# Reading a nanobody interface on ATP synthase subunit delta

The target is the bacterial ATP synthase subunit delta, and the binder is a 126-residue nanobody.

Target sequence: MADSVYVRRYAQAVFRMALEQKELNVWQSDLRKIASMVRDESLFALLTNREVSFDEKTRVLTERLGEIHPMALKLVSMLVVRDRLGMIEDISEEYQQLLDNYRGVEGAEVADVTTAIPLDDEDRLKLAQRITDMVGKPIVLRAKVDPGIVGGIIIRIGDKLIDGSIRSKLAALRRELGGVGK

Starting design: EVQLLESGGGLVQAGDSLRLSCAASGRNIDDYTIGWFRQAPGKEREFVAAIDWLFGVPYYADSVKGRFTISRDNAKNTVYLQMNSLKPEDTAIYYCAAGELGPGPEVYDPSEYDYWGQGTQVTVSS

The two are predicted to dock like this:
């Protein structure tokens, strides 16, 4: 219970990075491998023993984990240094929950949306649905606030040059959401 | 609770370089995502750069990409902002901020940062 805030922070950070790098499945596999490793009580005791040097712990981690994503090795090494290795099973489970939620929208395009003021949750959902209808596949909305833009909204979907059939639909959406024509 | 102290500001000419430092005390700097924000007179505070707490992924405002570099030195408990090819429009008070936020678009939002330094003045003359 007391560790749930850290577990969520770690899992969310890993998930965000894995999503951006398109490595969601690699990270799922690697987190499960690390979680399985710490079930070996002798190994866990060695990795949490303050009298064992970090260099030796690193050597043991490399030997037992073999080929994993370099950043996954970095994560487990940081958990060892921070005395948080016991959280890895919960981190893996939280990552899986984030992945299961994301897979409900598998095949989604990322829509980068910049507004002058923050979008609330209702507006985010409405906008994501409108872009989804326009593009024909689920959208993961990535929102950014730039107070410097004047009275507008900037929407970027996937590649900068989408097919031309979407351009007029984007212009109509901008008018609807930016107050022009609403 | 972390305390942040900026240093390295000053008066320079256009095209010059400066390196700002954000030294942390009280807590380890890599427990936080660290952001640099700036505020010119009569303008709102704007995002400049950030470095995420877990993997050290850097983020930059479009106006500074290619000119500024953010880095972190955990041994010195310090984040740096190397500012090259400075322009008069870079003139501002630069603030270092720390937050318990993860990587992602929240790094651009000053309201996500809980701890702020006092600021250091950077003035770029033409």
């Amino acid at each position: 219970m007391a560790d749930s805030v850290y577990v969520r922070r770690y899992a969310q950070a890993v998930f965000r990075m894995a999503l951006e790098q398109k490595e969601l499945n690699v990270w799922q596999s690697d987190l499960r491998k690390i979680a399985s490793m710490v079930r070996d009580e002798s190994l866990f005791a060695l990795l949490t023993n303050r009298e064992v040097s970090f260099d030796e712990k690193t050597r043991v981690l490399t030997e037992r984990l073999g080929e994993i994503h370099p950043m996954a090795l970095k994560l487990v090494s940081m958990l060892v240094v921070r005395d948080r290795l016991g959280m890895i099973e919960d981190i893996s489970e939280e990552y899986q929950q984030l992945l299961d939620n994301y897979r409900g929208v598998e095949g989604a395009e990322v829509a980068d949306v910049t507004t002058a003021i923050p979008l609330d949750d209702e507006d985010r959902l409405k906008l994501a649905q409108r872009i989804t209808d326009m593009v024909g596949k689920p959208i993961v909305l990535r929102a950014k606030v730039d107070p410097g833009i004047v009275g507008g909204i900037i929407i970027r979907i996937g590649d900068k040059l989408i097919d031309g059939s979407i351009r007029s639909k984007l212009a109509a959406l901008r008018r609807e959401l930016g107050g022009v024509g609403k | 609770e972390v305390q942040l102290l900026e240093s390295g500001g000053g008066l320079v000419q256009a095209g010059d370089s400066l390196r700002l430092s954000c030294a942390a005390s009280g807590r380890n700097i890599d427990d936080y995502t660290i952001g640099w924000f700036r505020q010119a007179p009569g303008k709102e505070r704007e995002f400049v750069a950030a470095i995420d707490w877990l993997f050290g992924v850097p983020y930059y405002a479009d106006s500074v990409k290619g000119r500024f570099t953010i880095s972190r030195d955990n041994a010195k408990n310090t984040v740096y902002l190397q500012m090259n090819s400075l322009k008069p429009e870079d003139t501002a008070i630069y603030y270092c901020a720390a937050g318990e936020l993860g990587p992602g678009p929240e790094v651009y939002d000053p309201s996500e940062y809980d701890y702020w330094g006092q600021g250091t003045q950077v003035t770029v003359s033409s």

Every structure here is computed, and every verdict on binding comes from a predicted interface rather than a measurement. Residues are numbered sequentially along each chain, not by an antibody scheme.

The starting design sits against a helical face of the target. In CDR1, D30 and D31 form salt bridges with target R82, and D31 also makes a backbone hydrogen bond to target R9. In CDR2, W53 rests on target R9 and Y10, L54 on Y10, A13, L75 and M78, and F55 on V14, M17 and M71. From CDR3, P103 lies against target A13 and R16.

All mutations are in the binder. Each variant is built on and compared with the current lead, the best design so far.

## 1. L54I and P103R

Which way does binding move with L54I and P103R?

Prediction: Downward.

The variant has no reliable pose. Isoleucine changes the shape of the side chain lying on target Y10, A13, L75 and M78, while arginine brings positive charge toward target R16. Poor fit or repulsion could be responsible.

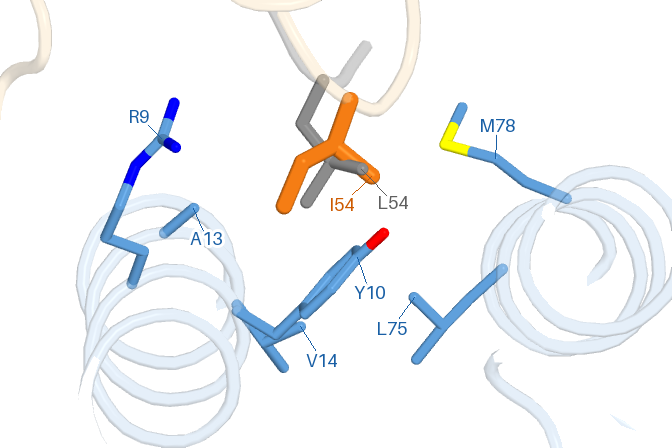
L54I near target Y10, A13, L75 and M78, with the old side chain gray, the new one orange and target residues blue. These views use one predicted model apiece and draw its polar contacts as dashes; some don't hold up in repeat predictions, and the text doesn't count them.

## 2. P103T and G104S

Would P103T and G104S tighten or loosen the grip?

Prediction: Tighten it.

The mutated residues' contacts do not explain why. T103 loses proline's steady packing, and S104, like glycine, only grazes target R16. Elsewhere, D31 gains a hydrogen bond to target Y6, F55 trades target V14 for K74, and L54 leaves target M78. This variant becomes the current lead.

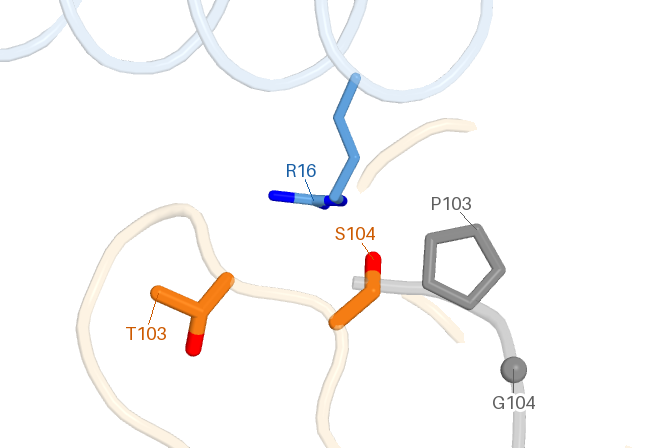
P103T and G104S beside target R16, with the old binder laid onto the new pose.

## 3. L54I and L101I

If only improvements are worth keeping, do L54I and L101I qualify?

Prediction: They don't; binding stays about flat.

I54 keeps leucine's contact with target Y10 and adds A13, while I101 loses a faint touch on target V5 and R9. F55 shifts from target K74 back to V14. Isoleucine seems tolerable at 54 in this setting, but the lead stays.

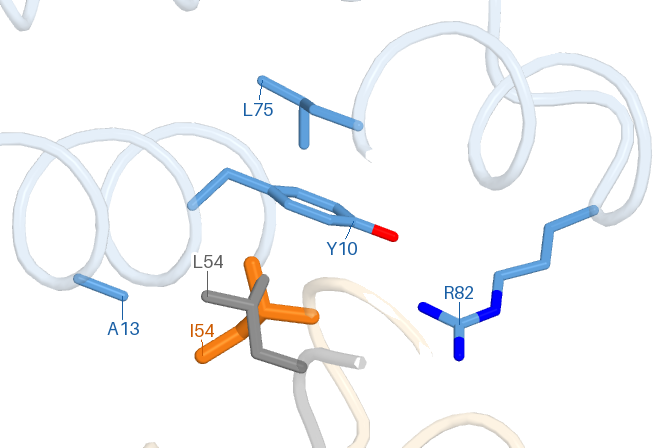
L54I among target Y10, A13, L75 and R82.

## 4. F55V, L101I and G102K

Does the variant with F55V, L101I and G102K gain or lose affinity?

Prediction: It loses a great deal.

No dependable pose emerges. In the lead, F55 spreads across target M17, M71, K74, L75 and M78, a surface valine is probably too small to cover. Lysine at 102 also adds positive charge near target R9, so the cause is unsettled.

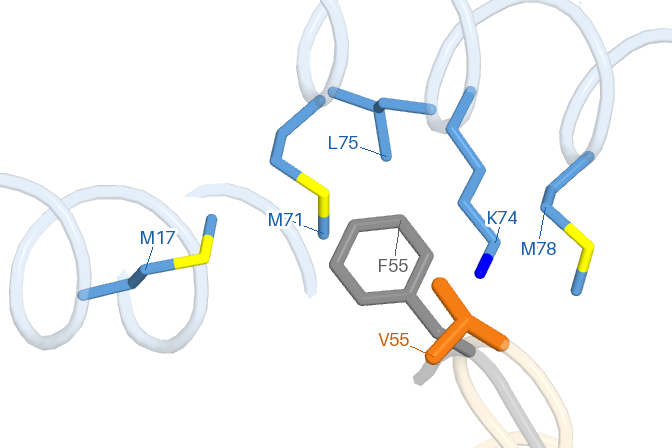
F55V laid onto the earlier pose, near target M17, M71, K74, L75 and M78.

## 5. N28T, L101T and G102L

In which direction do N28T, L101T and G102L take binding?

Prediction: Upward.

Where L101 only brushed the target, T101 packs on Y6 and R9 and hydrogen-bonds to R9, as a small hydroxyl-bearing side chain can. T28 and L102 make no lasting contact. Binder E100 gains a hydrogen bond to target Y6, D31 a salt bridge with target R82, and L54 regains target M78. A like-charge approach between binder R72 and target R82 also disappears. No single mutation can be credited, and all three enter the new lead.

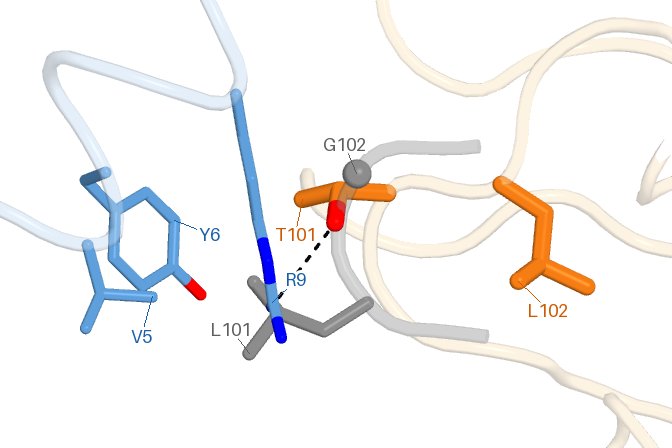
L101T and G102L near target V5, Y6 and R9.

## 6. W53K, F55Y and T101W

Is the grip tighter or looser with W53K, F55Y and T101W?

Prediction: Much looser.

The binder finds no convincing placement. Lysine replaces a ring resting on target R9 and Y10 with a positive charge, tyrosine adds a hydroxyl by the methionines, and tryptophan removes the hydroxyl that bonded to R9. Any of these could hurt.

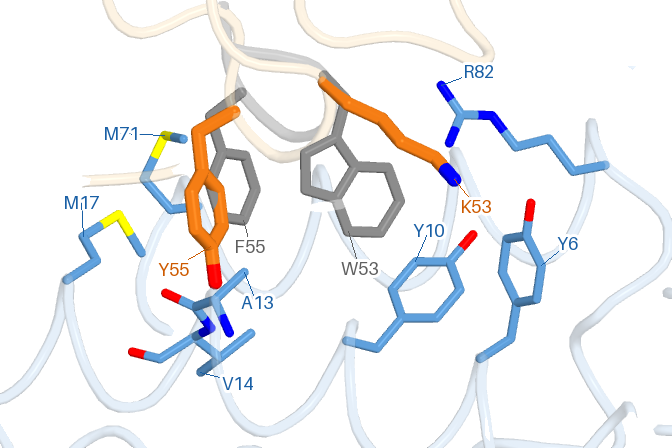
F55Y and W53K laid onto the earlier pose, near target Y6, Y10, A13, M17 and R82.

## 7. E100I and S104L

On a budget that covers only gains, do E100I and S104L make the cut?

Prediction: They don't; binding goes down.

In the lead, E100 hydrogen-bonds to target Y6 and forms a salt bridge with R9, while S104 makes a backbone hydrogen bond to target R16. Both replacements merely skim those residues. Losing these polar links plausibly explains the decline.

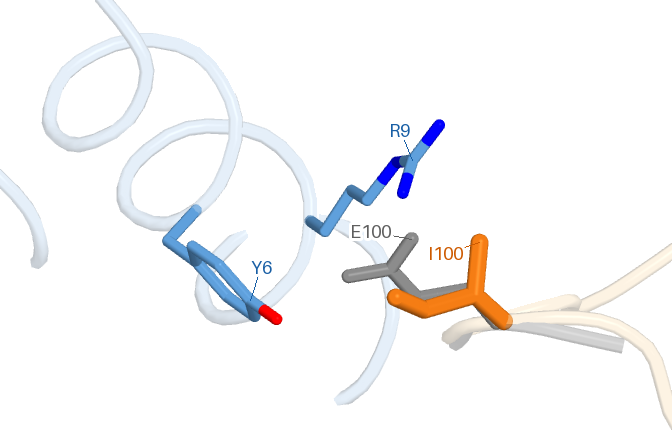
E100I beside target Y6 and R9.

## 8. D31Q, W53M and F55Y

Do D31Q, W53M and F55Y bring a gain or a loss in affinity?

Prediction: A large loss.

The pose becomes uncertain. The lead's D31 packs against and hydrogen-bonds to target Y6, and pairs with R82 and R84. Neutral glutamine cannot make those salt bridges, though the changes to both CDR2 aromatics may matter as much.

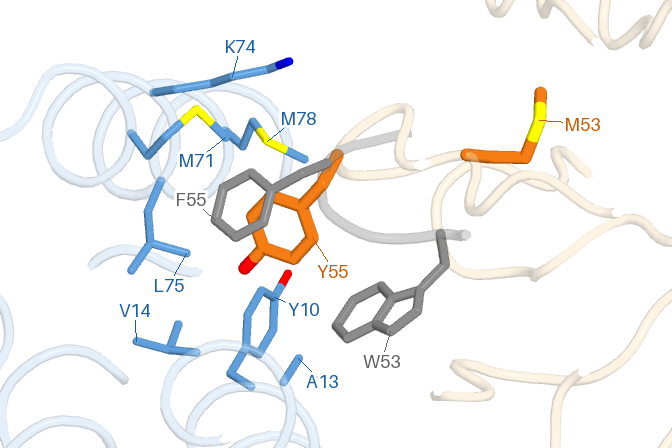
F55Y and W53M laid onto the earlier pose, near target Y10, A13, V14, M71 and L75.

## 9. D31S and P105Q

Where does binding go with D31S and P105Q?

Prediction: Sharply downward.

CDR2 is untouched, yet no trustworthy pose remains. Serine lacks the charge that engaged target R82 and R84, which suggests those salt bridges matter. P105 hardly reaches target R16, but its rigid ring may help shape CDR3.

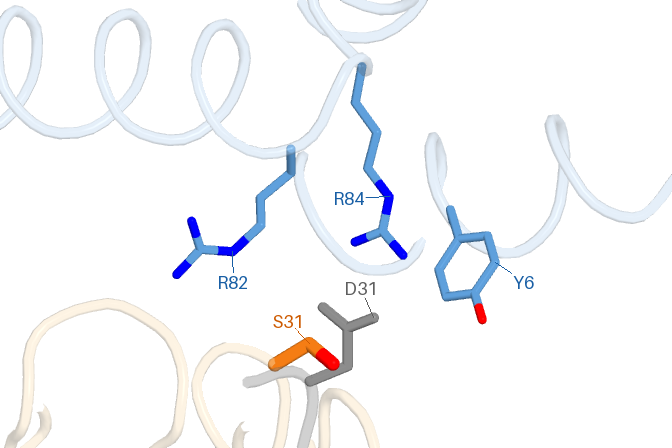
D31S near target Y6, R82 and R84.

## 10. F55R and T103I

Would F55R and T103I strengthen or weaken the hold?

Prediction: Weaken it greatly.

The complex is not placed with confidence. Arginine brings charge to a mostly greasy patch beside target K74. In the current lead, T103 has come to pack on target A13 and hydrogen-bond to R16, a bond isoleucine's side chain cannot make.

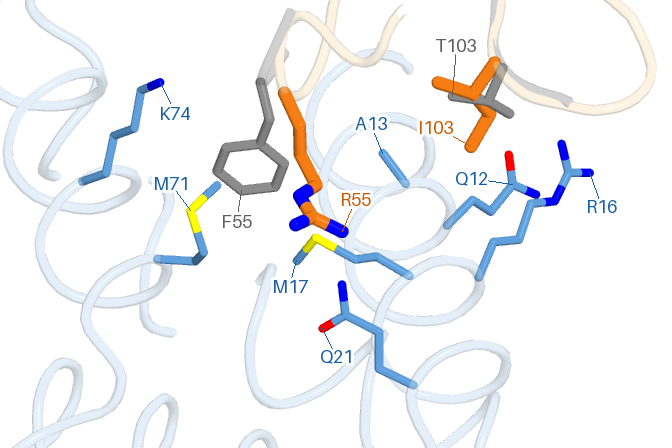
F55R and T103I laid onto the earlier pose, near target A13, R16, M17, M71 and K74.

## 11. F55E and T103F

If a variant must improve binding to earn its place, does the one with F55E and T103F?

Prediction: It doesn't; binding falls steeply.

No clear pose appears. Glutamate might seem a partner for target K74, but it would also face nonpolar M17, M71 and L75. Phenylalanine at 103 meanwhile puts bulk where a hydroxyl met target R16.

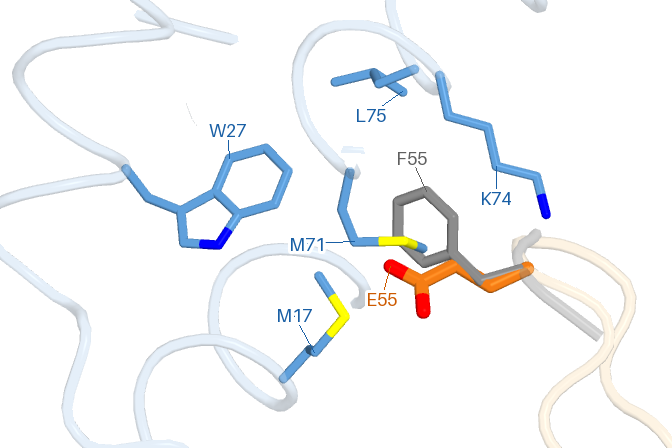
F55E laid onto the earlier pose, near target M17, W27, M71, K74 and L75.

## 12. F55M, T103D and S104W

Is affinity gained or lost with F55M, T103D and S104W?

Prediction: Lost, by a wide margin.

There is no reliable arrangement to inspect. Methionine keeps position 55 hydrophobic but lacks the flat ring. Near target R16, aspartate offers an opposite charge while tryptophan adds considerable bulk. Their separate effects cannot be read.

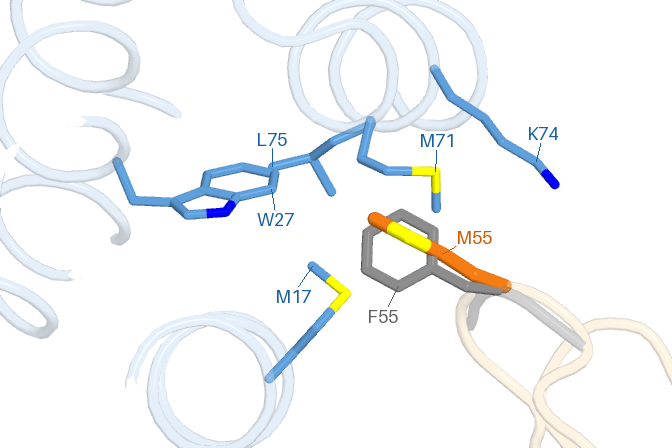
F55M laid onto the earlier pose, near target M17, W27, M71, K74 and L75.

## 13. D31G, F55Y and S104T

Which way do D31G, F55Y and S104T push binding?

Prediction: Far downward.

The binder has no settled position. Glycine removes the side chain that engaged target Y6, R82 and R84, and tyrosine makes the ring at 55 more polar. Threonine near target R16 looks milder, but is not tested alone.

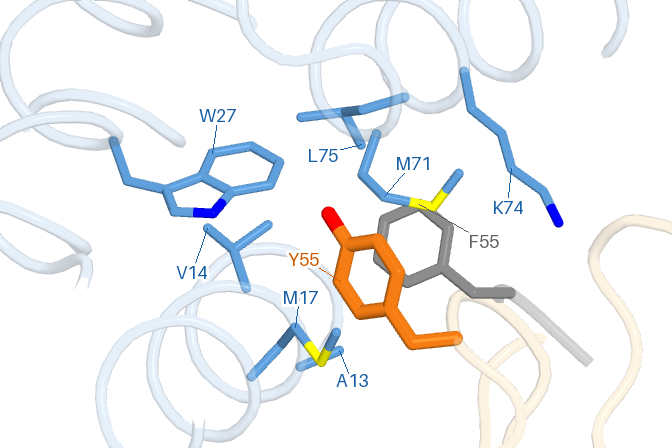
F55Y near target V14, M17, W27, M71 and L75.

## 14. D30W and D31I

Do D30W and D31I tighten or loosen the grip?

Prediction: Loosen it considerably.

No credible pose survives. The lead's D30 makes a backbone hydrogen bond to target R82, and D31 pairs with R82 and R84. Putting hydrophobic residues in place of both acids probably leaves those arginines poorly matched.

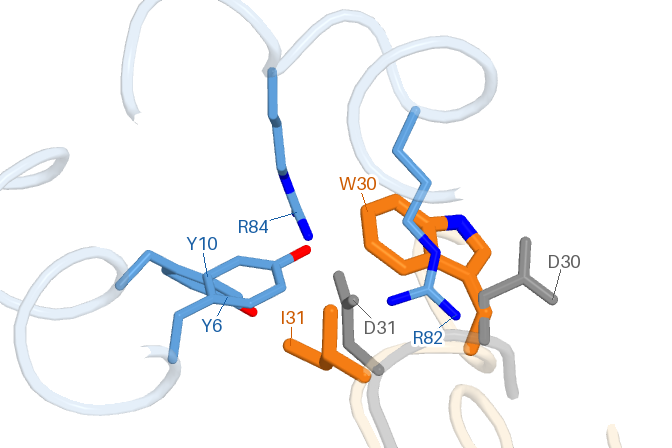
D30W and D31I laid onto the earlier pose, near target Y6, Y10, R82 and R84.

## 15. L54F and E100Q

With room only for better binders, do L54F and E100Q qualify?

Prediction: They don't; binding declines.

F54 keeps target A13 and M78 and reaches V14, M17 and L75, but leaves Y10. Q100 loses glutamate's hydrogen bond to target Y6 and salt bridge with R9. Broader packing evidently does not guarantee a gain, and as with E100I, the missing charge may contribute.

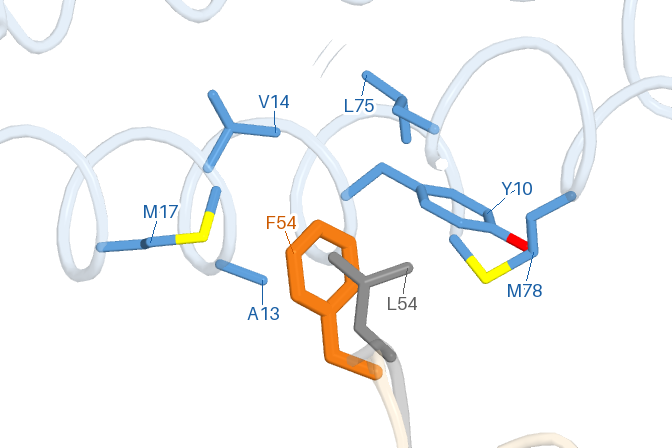
L54F among target Y10, A13, V14, M17, L75 and M78.

## 16. W53V and F55V

Relative to the lead, do W53V and F55V gain or lose affinity?

Prediction: They lose heavily.

The model cannot seat the binder with confidence. W53 covered target R9 and Y10, and F55 covered M17, M71, K74 and L75. Both valines are hydrophobic, so the loss suggests that size and shape matter in at least one of these positions.

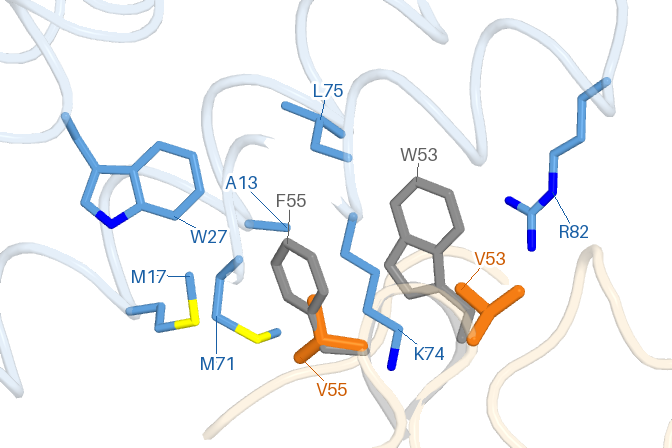
W53V and F55V laid onto the earlier pose, near target A13, M17, M71, L75 and R82.

## 17. F55Y and E100Y

How does binding move with F55Y and E100Y?

Prediction: Steeply downward.

The pose is unresolved. Y100 cannot form the salt bridge with target R9, but other neutral residues there kept a pose. Every variant with Y55 has lost it, hinting that the hydroxyl suits the patch around target M17 and M71 poorly, although F55Y never appears alone.

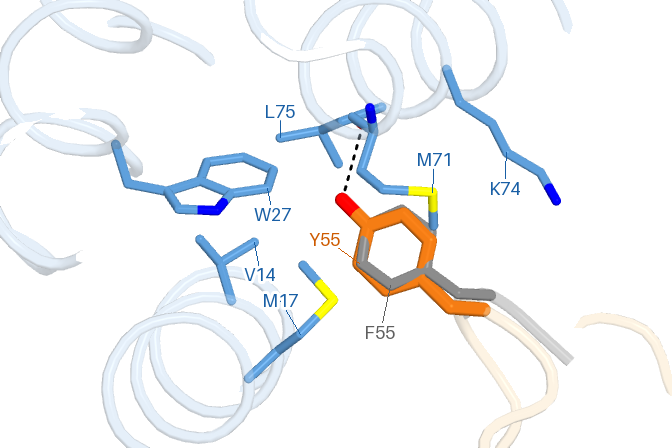
F55Y near target V14, M17, W27, M71, K74 and L75.

## 18. T103D and S104G

Would T103D and S104G tighten or loosen the grip?

Prediction: Tighten it greatly.

D103 keeps the contact with target A13, packs on R16 and turns threonine's hydrogen bond to R16 into a salt bridge. G104 gives up its backbone bond to R16, while binder E106 gains a salt bridge with target R9. Charge pairing is a plausible reason, and glycine may help the loop adjust, but neither mutation is isolated. D103 fared very differently alongside F55M and S104W, so its company matters. This variant becomes the lead.

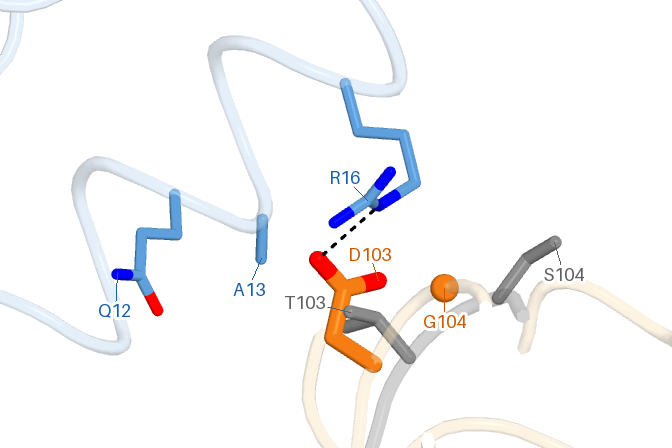
T103D and S104G near target Q12, A13 and R16.

## What this target wants

The best design overall is variant 18, which has a confidently modelled interface and is predicted to bind far better than the start. It carries N28T, L101T, G102L and P103D, with position 104 back to glycine.

Final design: EVQLLESGGGLVQAGDSLRLSCAASGRTIDDYTIGWFRQAPGKEREFVAAIDWLFGVPYYADSVKGRFTISRDNAKNTVYLQMNSLKPEDTAIYYCAAGETLDGPEVYDPSEYDYWGQGTQVTVSS

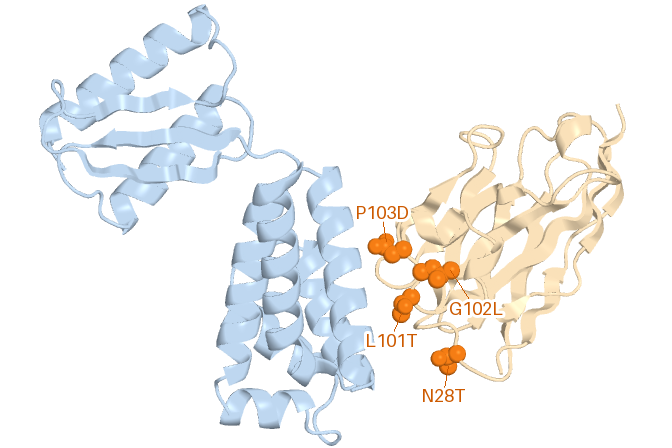
The final complex, with the target pale blue, the binder pale orange and side chains that differ from the start as orange spheres.

The predictions favor a hydrophobic CDR2 core: tryptophan at 53 on target R9 and Y10, leucine or perhaps isoleucine at 54 by Y10 and A13, and phenylalanine at 55 on V14, M17, M71 and L75.

Around it, they favor acidic and small polar side chains facing the target's arginines. Binder D31 serves target Y6, R82 and R84, with D30 bonding to R82 alongside. E100 bonds to Y6, T101 to R9, and E106 pairs with R9. D103, next to a glycine, pairs with R16.

They disfavor removing the acid at 31 or 100, putting large residues at 103 or 104, adding positive charge near the arginines, and replacing W53 or F55. Because mutations always came in groups, these are recurring patterns rather than isolated effects.